The target is the dinitrogenase iron-molybdenum cofactor biosynthesis protein from Treponema.

Target sequence: MAYKIAIGTSDKKSVNLHFGEIESVSVYEVNESDGSYSFLEERKITRDPEKEECESGCSCGSNFAVKVGEVVSDCTYFLVAKIGPKPHRLLQENKVNCLEAPFEIEEAVSKLNGYYISHKKRESHVF

Starting binder, a nanobody numbered sequentially along its chain: DVQLVESGGGLVQPGGSLRLSCAASESIDDSMDIAWYRQGPGEQRELVAVILGRHMYLYADSVKGRFTISRDNAKNMVYLLMSNLRPEDTAVYYCNRYDRGPWGQGTQVTVSS

Every structure and binding effect described here is a computational prediction, not a measurement.

## Trial 1: G53Y and L58E

Both replacements fall in the binder's CDR2 loop, where G53 only grazes target K111 and L58 rests against target L99, L112 and Y115. Against the target, this variant is predicted to perform far worse than the starting design, which remains the incumbent, the best design so far.

No reliable binding pose emerges. Glutamate probably suffers from placing a charge among hydrophobic side chains, although the bulky new tyrosine may share the blame.

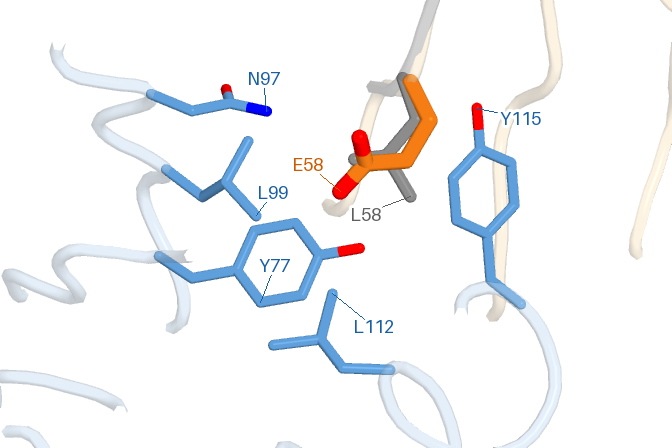
L58E, laid onto the earlier design's pose, with the old side chain in gray, the new one in orange and target Y77, N97, L99, L112 and Y115 in blue. Here and below, any dashes link polar atoms that lie close in one sampled model; the text counts only contacts that most of the models share.

## Trial 2: G53Q and H55L

Binder G53, at the edge of target K111, becomes glutamine, and binder H55, which lies against target P102 and F103, becomes leucine. Swapped into the incumbent, the pair impairs predicted binding and is dropped.

The variant's placement on the target is uncertain, so contacts cannot explain the loss or assign it to either replacement.

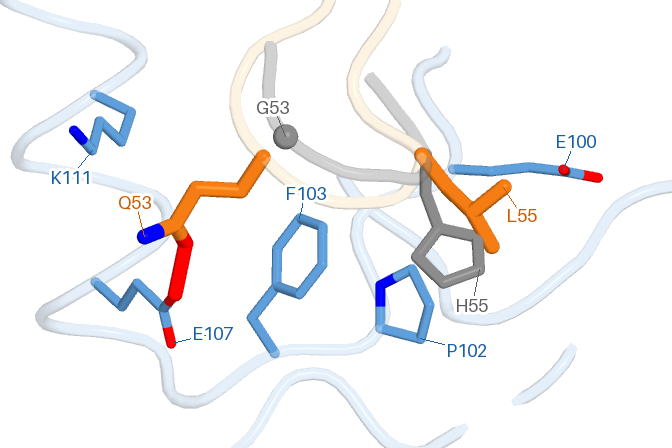
H55L and G53Q, shown with target E100, P102, F103, E107 and K111.

## Trial 3: L58M and Y59L

Methionine replaces binder L58, the partner of target L99, L112 and Y115, while leucine replaces binder Y59, which just brushes target Y115. The double mutant is expected to bind far less avidly than the incumbent, and neither replacement is kept.

Again the complex cannot be modelled with confidence. Methionine is hydrophobic but longer and more flexible than leucine, so shape may matter at position 58. Losing the neighboring aromatic ring could also be responsible.

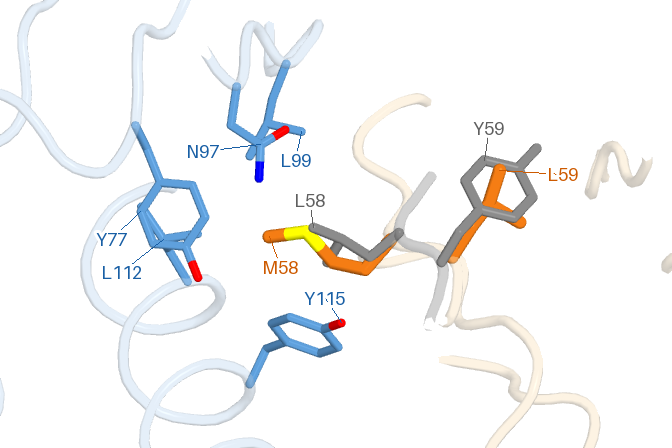
L58M and Y59L near target Y77, N97, L99, L112 and Y115.

## Trial 4: M56L

Binder M56, in CDR2, reaches among target A101, F103, A108, K111 and L112. In the prediction, the M56L variant performs on par with the incumbent, so methionine stays.

Leucine keeps target F103 and L112, gives up the others and picks up target L99. Elsewhere, binder K64 meets target Q92. The gains and losses appear to balance, suggesting that this hydrophobic surface accepts either side chain.

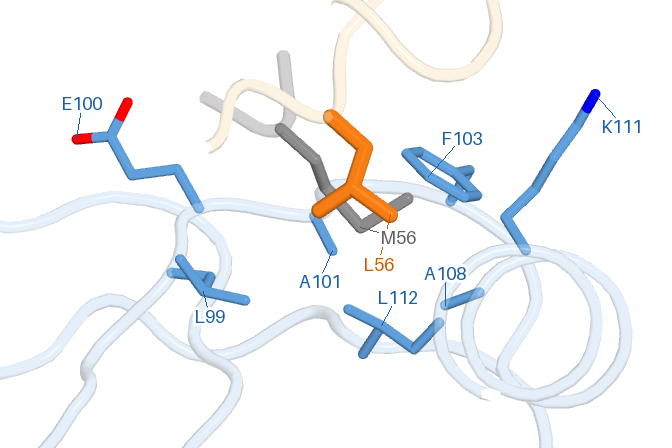
M56L among target L99, A101, F103, A108, K111 and L112.

## Trial 5: G53L

Binder G53, which has no side chain and scarcely reaches target K111, now becomes leucine. The replacement boosts computed binding, and this variant becomes the incumbent.

L53 settles against target F103, E107 and K111. Glutamate and lysine carry their charges at the ends of hydrocarbon stems, which can form a nonpolar surface together with a phenylalanine ring. Leucine probably covers such a surface where glycine leaves it exposed.

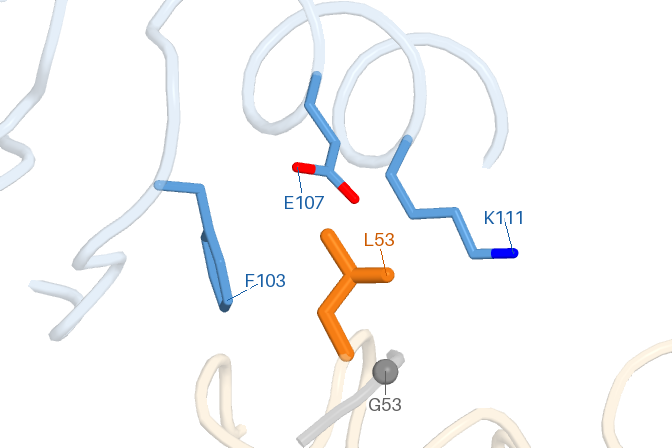
G53L beside target F103, E107 and K111.

## Trial 6: H55T

Threonine replaces binder H55, the CDR2 residue lying against target P102 and F103. The H55T mutant is expected to bind more avidly than the incumbent and takes its place.

T55 retains contact with target P102, adds contact with target E100 and hydrogen-bonds to that residue's backbone. Binder E46 also meets target R122. The likely advantage is that a short side chain bearing a hydroxyl can approach the target's main chain more comfortably than a histidine ring.

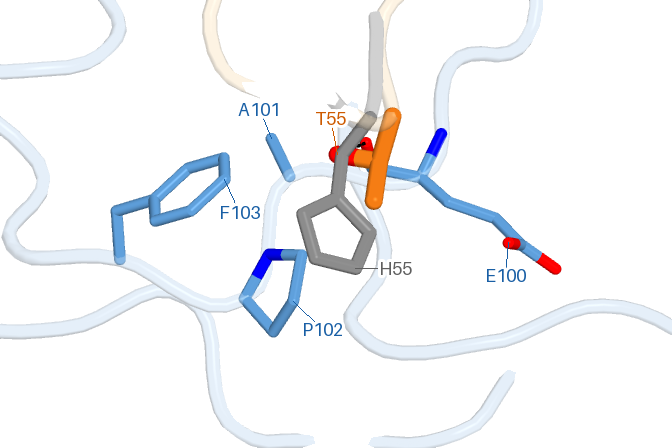
H55T alongside target E100, A101, P102 and F103.

## Trial 7: I28L

Binder I28, in CDR1, has no lasting contact with the target. The I28L variant is modelled as performing on par with the incumbent, which is retained.

Leucine also stays clear of the target, as might be anticipated for an exchange of isomers outside the interface. A close approach between two negative charges, binder D61 and target E123, disappears without evident benefit.

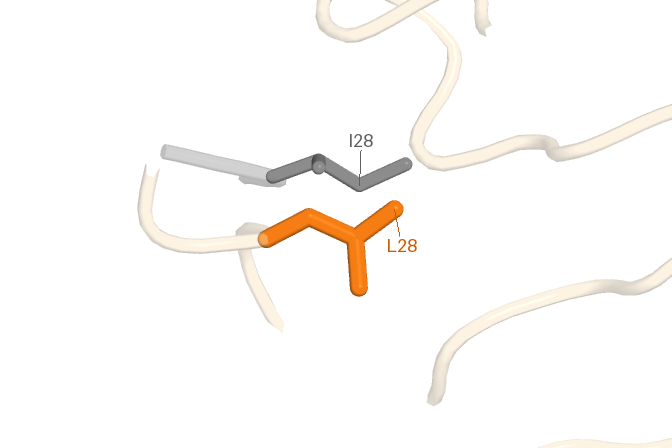
I28L, with no target residue near enough to be drawn.

## Trial 8: T55S and R100G

Binder T55, which touches target E100 and P102 and bonds to the E100 backbone, becomes serine. Binder R100, a CDR3 residue with no steady partner on the target, becomes glycine. Swapped into the incumbent, the pair improves predicted binding, and both are carried forward.

S55 preserves the hydrogen bond and contact with target E100 but loses P102. The like-charge pairing of binder D61 and target E123 vanishes, as it does to no effect in trial 7. These contacts do not explain the gain. Glycine might alter the conformation of CDR3, but its effect is not isolated.

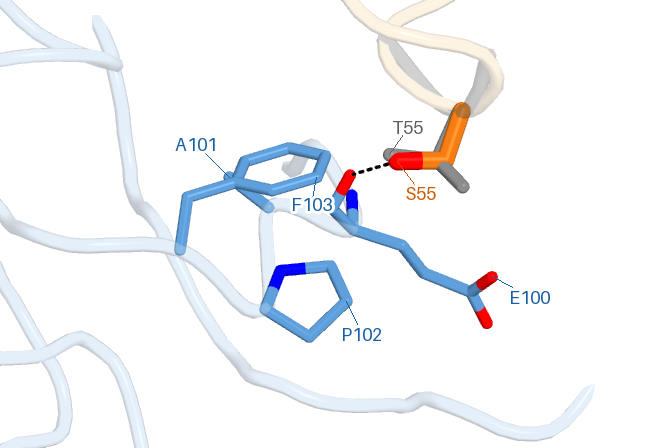
T55S next to target E100, A101, P102 and F103.

## Trial 9: L53F, Y57W and Y98F

In CDR2, binder L53 contacts target F103, E107 and K111, and binder Y57 skims target L99. In CDR3, binder Y98 leans on target Y115. With phenylalanine at 53 and 98 and tryptophan at 57, the mutant is expected to bind far less avidly than the incumbent and is set aside.

No dependable pose is found. The larger rings at 53 and 57 may crowd CDR2, or the lost hydroxyl at 98 may matter; the effects cannot be separated.

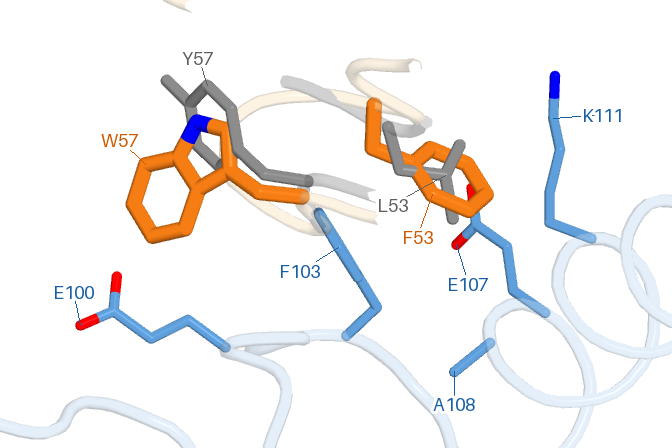
L53F and Y57W with target E100, F103, E107, A108 and K111.

## Trial 10: D33E, S55T and Y57R

Binder D33, in CDR1, forms a salt bridge with target K111. Binder S55 bonds to the backbone of target E100, and binder Y57 lightly touches target L99. Against the target, the variant with glutamate, threonine and arginine at these respective positions is predicted to perform better, and it becomes the incumbent.

E33 keeps the salt bridge, T55 keeps the hydrogen bond and regains target P102, and R57 remains peripheral. Binder M56 loses a contact with target L99. Glutamate's longer reach or threonine's extra methyl group could help, but no single replacement can be credited.

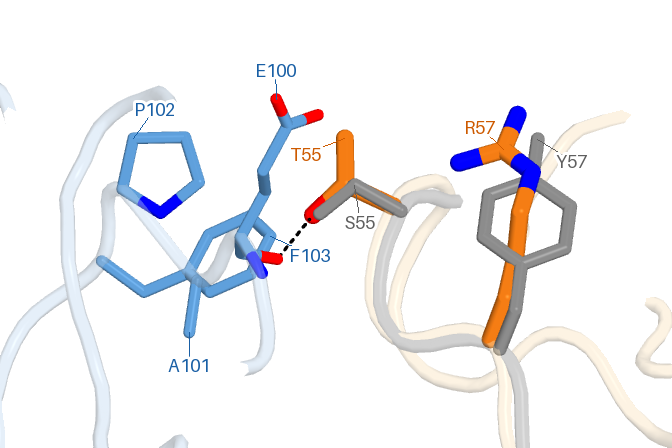
S55T and Y57R, shown with target E100, A101, P102 and F103.

## Trial 11: L52Q

Binder L52, in CDR2, sits against K111 and Y115 on a target helix. Swapped into the incumbent, L52Q severely impairs predicted binding, so leucine stays.

The variant has no well-defined position on the target. Glutamine is close to leucine in size, but its amide needs hydrogen-bond partners, which a lysine stem and the face of a tyrosine ring are unlikely to supply.

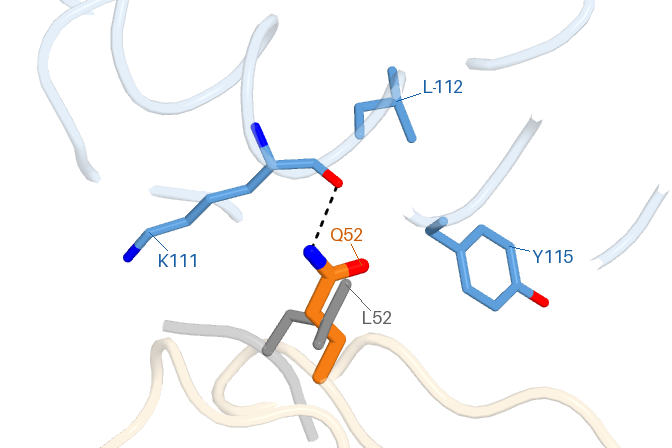
L52Q near target K111, L112 and Y115.

## Trial 12: E33D and Y98F

Binder E33, paired with target K111, returns to aspartate. Binder Y98, which in the present incumbent touches and hydrogen-bonds to target H119, becomes phenylalanine. The mutant is expected to bind less avidly than the incumbent and is not adopted.

D33 still forms the salt bridge and also rests against target K111. F98, lacking the hydroxyl, shifts to target G114 and Y115, while binder L52 loses its contact with Y115. The missing hydrogen bond is a plausible cause, although the shorter acid may contribute.

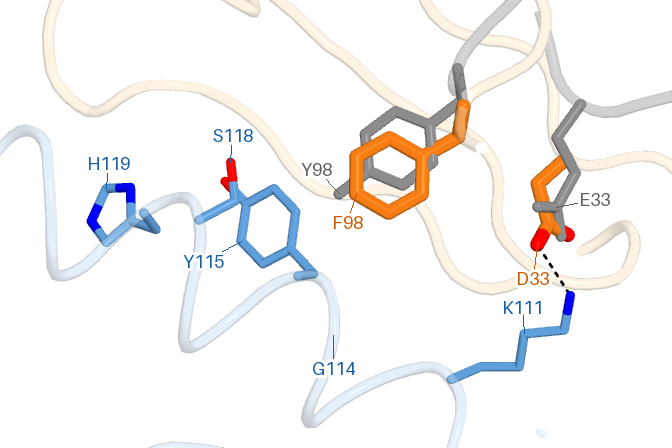
Y98F and E33D with target K111, G114, Y115, S118 and H119.

## Trial 13: R57P and Y59H

Binder R57 and Y59 make only glancing contact with target L99 and Y115, respectively. With proline at 57 and histidine at 59, the variant is computed to perform worse than the incumbent, which stands.

H59 gains a backbone hydrogen bond to target Y115, binder E33 settles against target K111, and binder L52 reaches target L112. These added contacts do not account for the loss. One possibility is that proline, which restricts the backbone and lacks an amide hydrogen, strains CDR2.

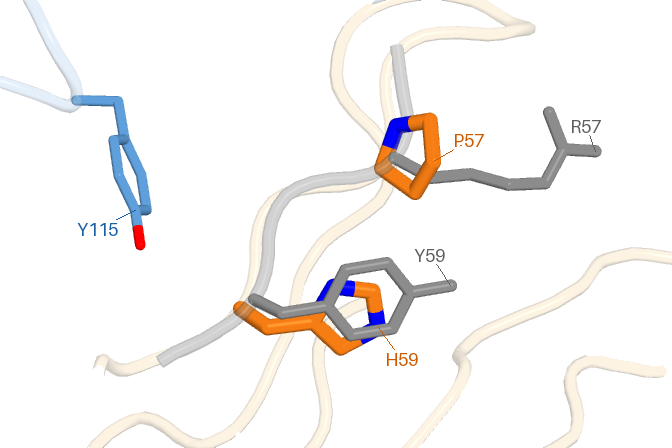
Y59H and R57P, shown with target Y115.

## Trial 14: L58V

Binder L58, nestled among target L99, L112 and Y115, is shortened to valine. This single replacement greatly weakens predicted binding, and the incumbent is unchanged.

V58 reaches only target Y115. Binder T55 also loses its packing against target E100 and P102, although binder M56 gains target L99. Valine, one carbon smaller and branched nearer the backbone, seems unable to span the patch. Together with the glutamate and methionine variants, this suggests that position 58 needs both leucine's hydrophobicity and its shape.

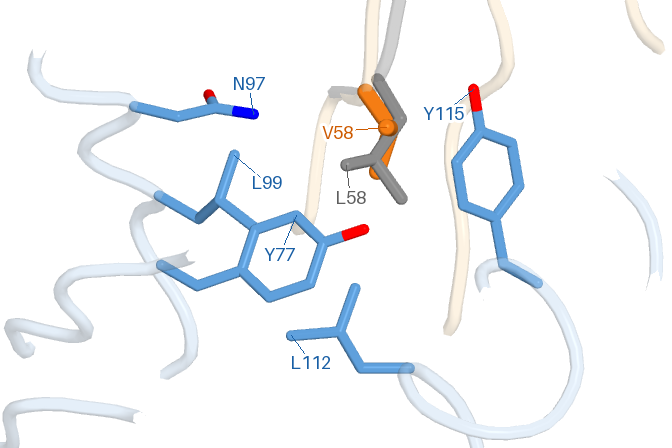
L58V facing target Y77, N97, L99, L112 and Y115.

## Trial 15: Y98D

Aspartate replaces binder Y98, the CDR3 residue that lies against target H119 and hydrogen-bonds to it. The Y98D mutant is expected to bind less avidly than the incumbent, so tyrosine is kept.

D98 makes no persistent contact with the target. Aspartate can accept hydrogen bonds but is probably too short here, whereas phenylalanine in trial 12 has the ring without the hydroxyl. Tyrosine offers both reach and a polar tip.

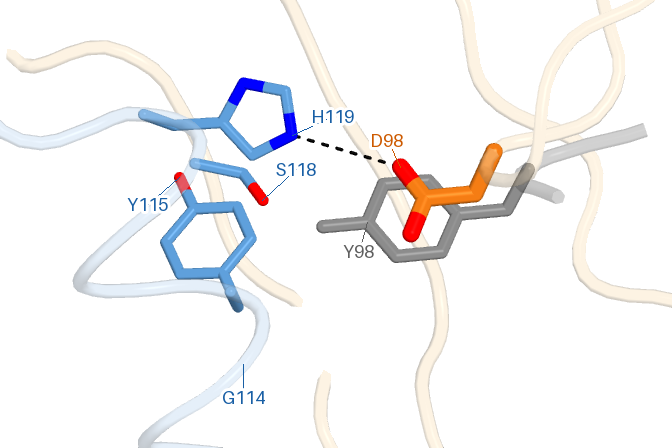
Y98D with target G114, Y115, S118 and H119.

## Trial 16: R54G

Binder R54, in CDR2, rests on target F103, and glycine removes its side chain entirely. Against the target, the variant is predicted to perform on par with the incumbent, which keeps its arginine.

G54 has no steady target contact, and binder L52 loses target Y115. The arginine contact apparently contributes little, or glycine's backbone freedom offsets what is lost.

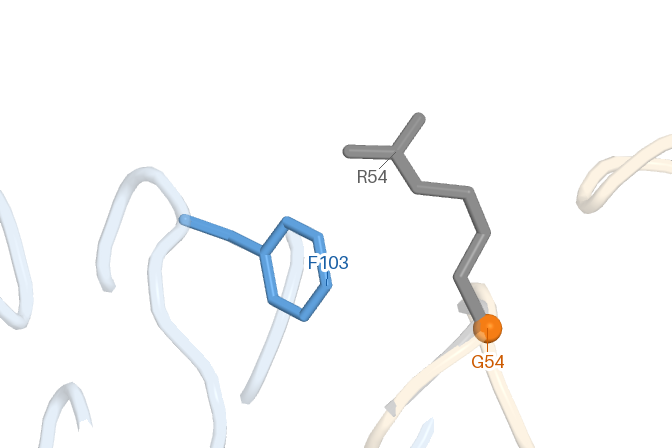
R54G beside target F103.

## Trial 17: L52Y and T55H

Binder L52, against target K111 and Y115, becomes tyrosine. Binder T55, which touches target E100 and P102 and bonds to the E100 backbone, returns to histidine. Swapped into the incumbent, the pair sharply reduces computed binding and is discarded.

The modelled pose is too uncertain to interpret. Trial 6 suggests that histidine accounts for part of the loss, and tyrosine may be too bulky for the space that leucine occupies.

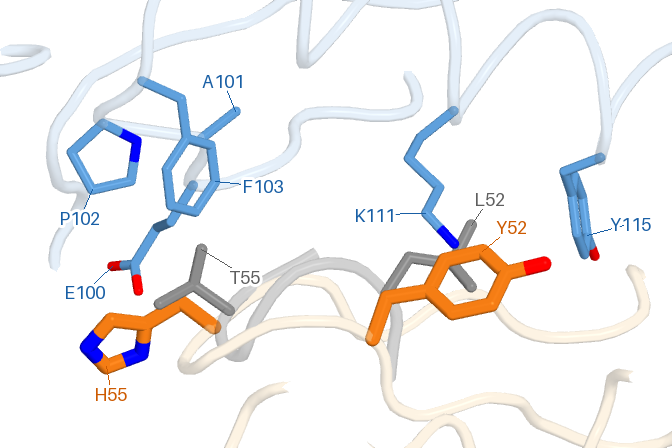
T55H and L52Y, laid onto the earlier design's pose, with target E100, P102, F103, K111 and Y115.

## What the target wants

The best design overall is the incumbent from trial 10. It carries D33E, G53L, H55T, Y57R and R100G, has a confidently modelled interface, and is predicted to bind far better than the starting design.

Final sequence: DVQLVESGGGLVQPGGSLRLSCAASESIDDSMEIAWYRQGPGEQRELVAVILLRTMRLYADSVKGRFTISRDNAKNMVYLLMSNLRPEDTAVYYCNRYDGGPWGQGTQVTVSS

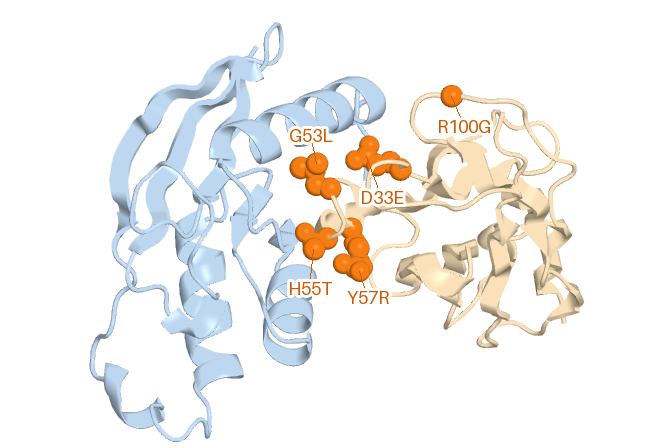
The whole final complex, with the target in pale blue, the binder in pale orange and the side chains that differ from the start as orange spheres.

The predictions favor a hydrophobic CDR2 fitted closely to the target. Leucine is preferred at binder position 52, against target K111 and Y115; at 53, against target F103, E107 and K111; and at 58, against target L99, L112 and Y115. Binder position 56 accepts methionine or leucine. Binder L47 and V50 also cover target Y115, though neither is varied.

Around this core, the predictions favor well-placed polar groups: an acid at binder position 33 for target K111, a small hydroxyl-bearing residue at 55 for the backbone of target E100, and tyrosine at 98 for target H119. Binder positions 28 and 54 tolerate the replacements tried.

They argue against a polar side chain at binder position 52, a shorter one at 58 and a short acid at 98. Less certainly, because the evidence comes from combined replacements, they also disfavor aromatic rings at 52 and 53, proline at 57, and glutamate or methionine at 58.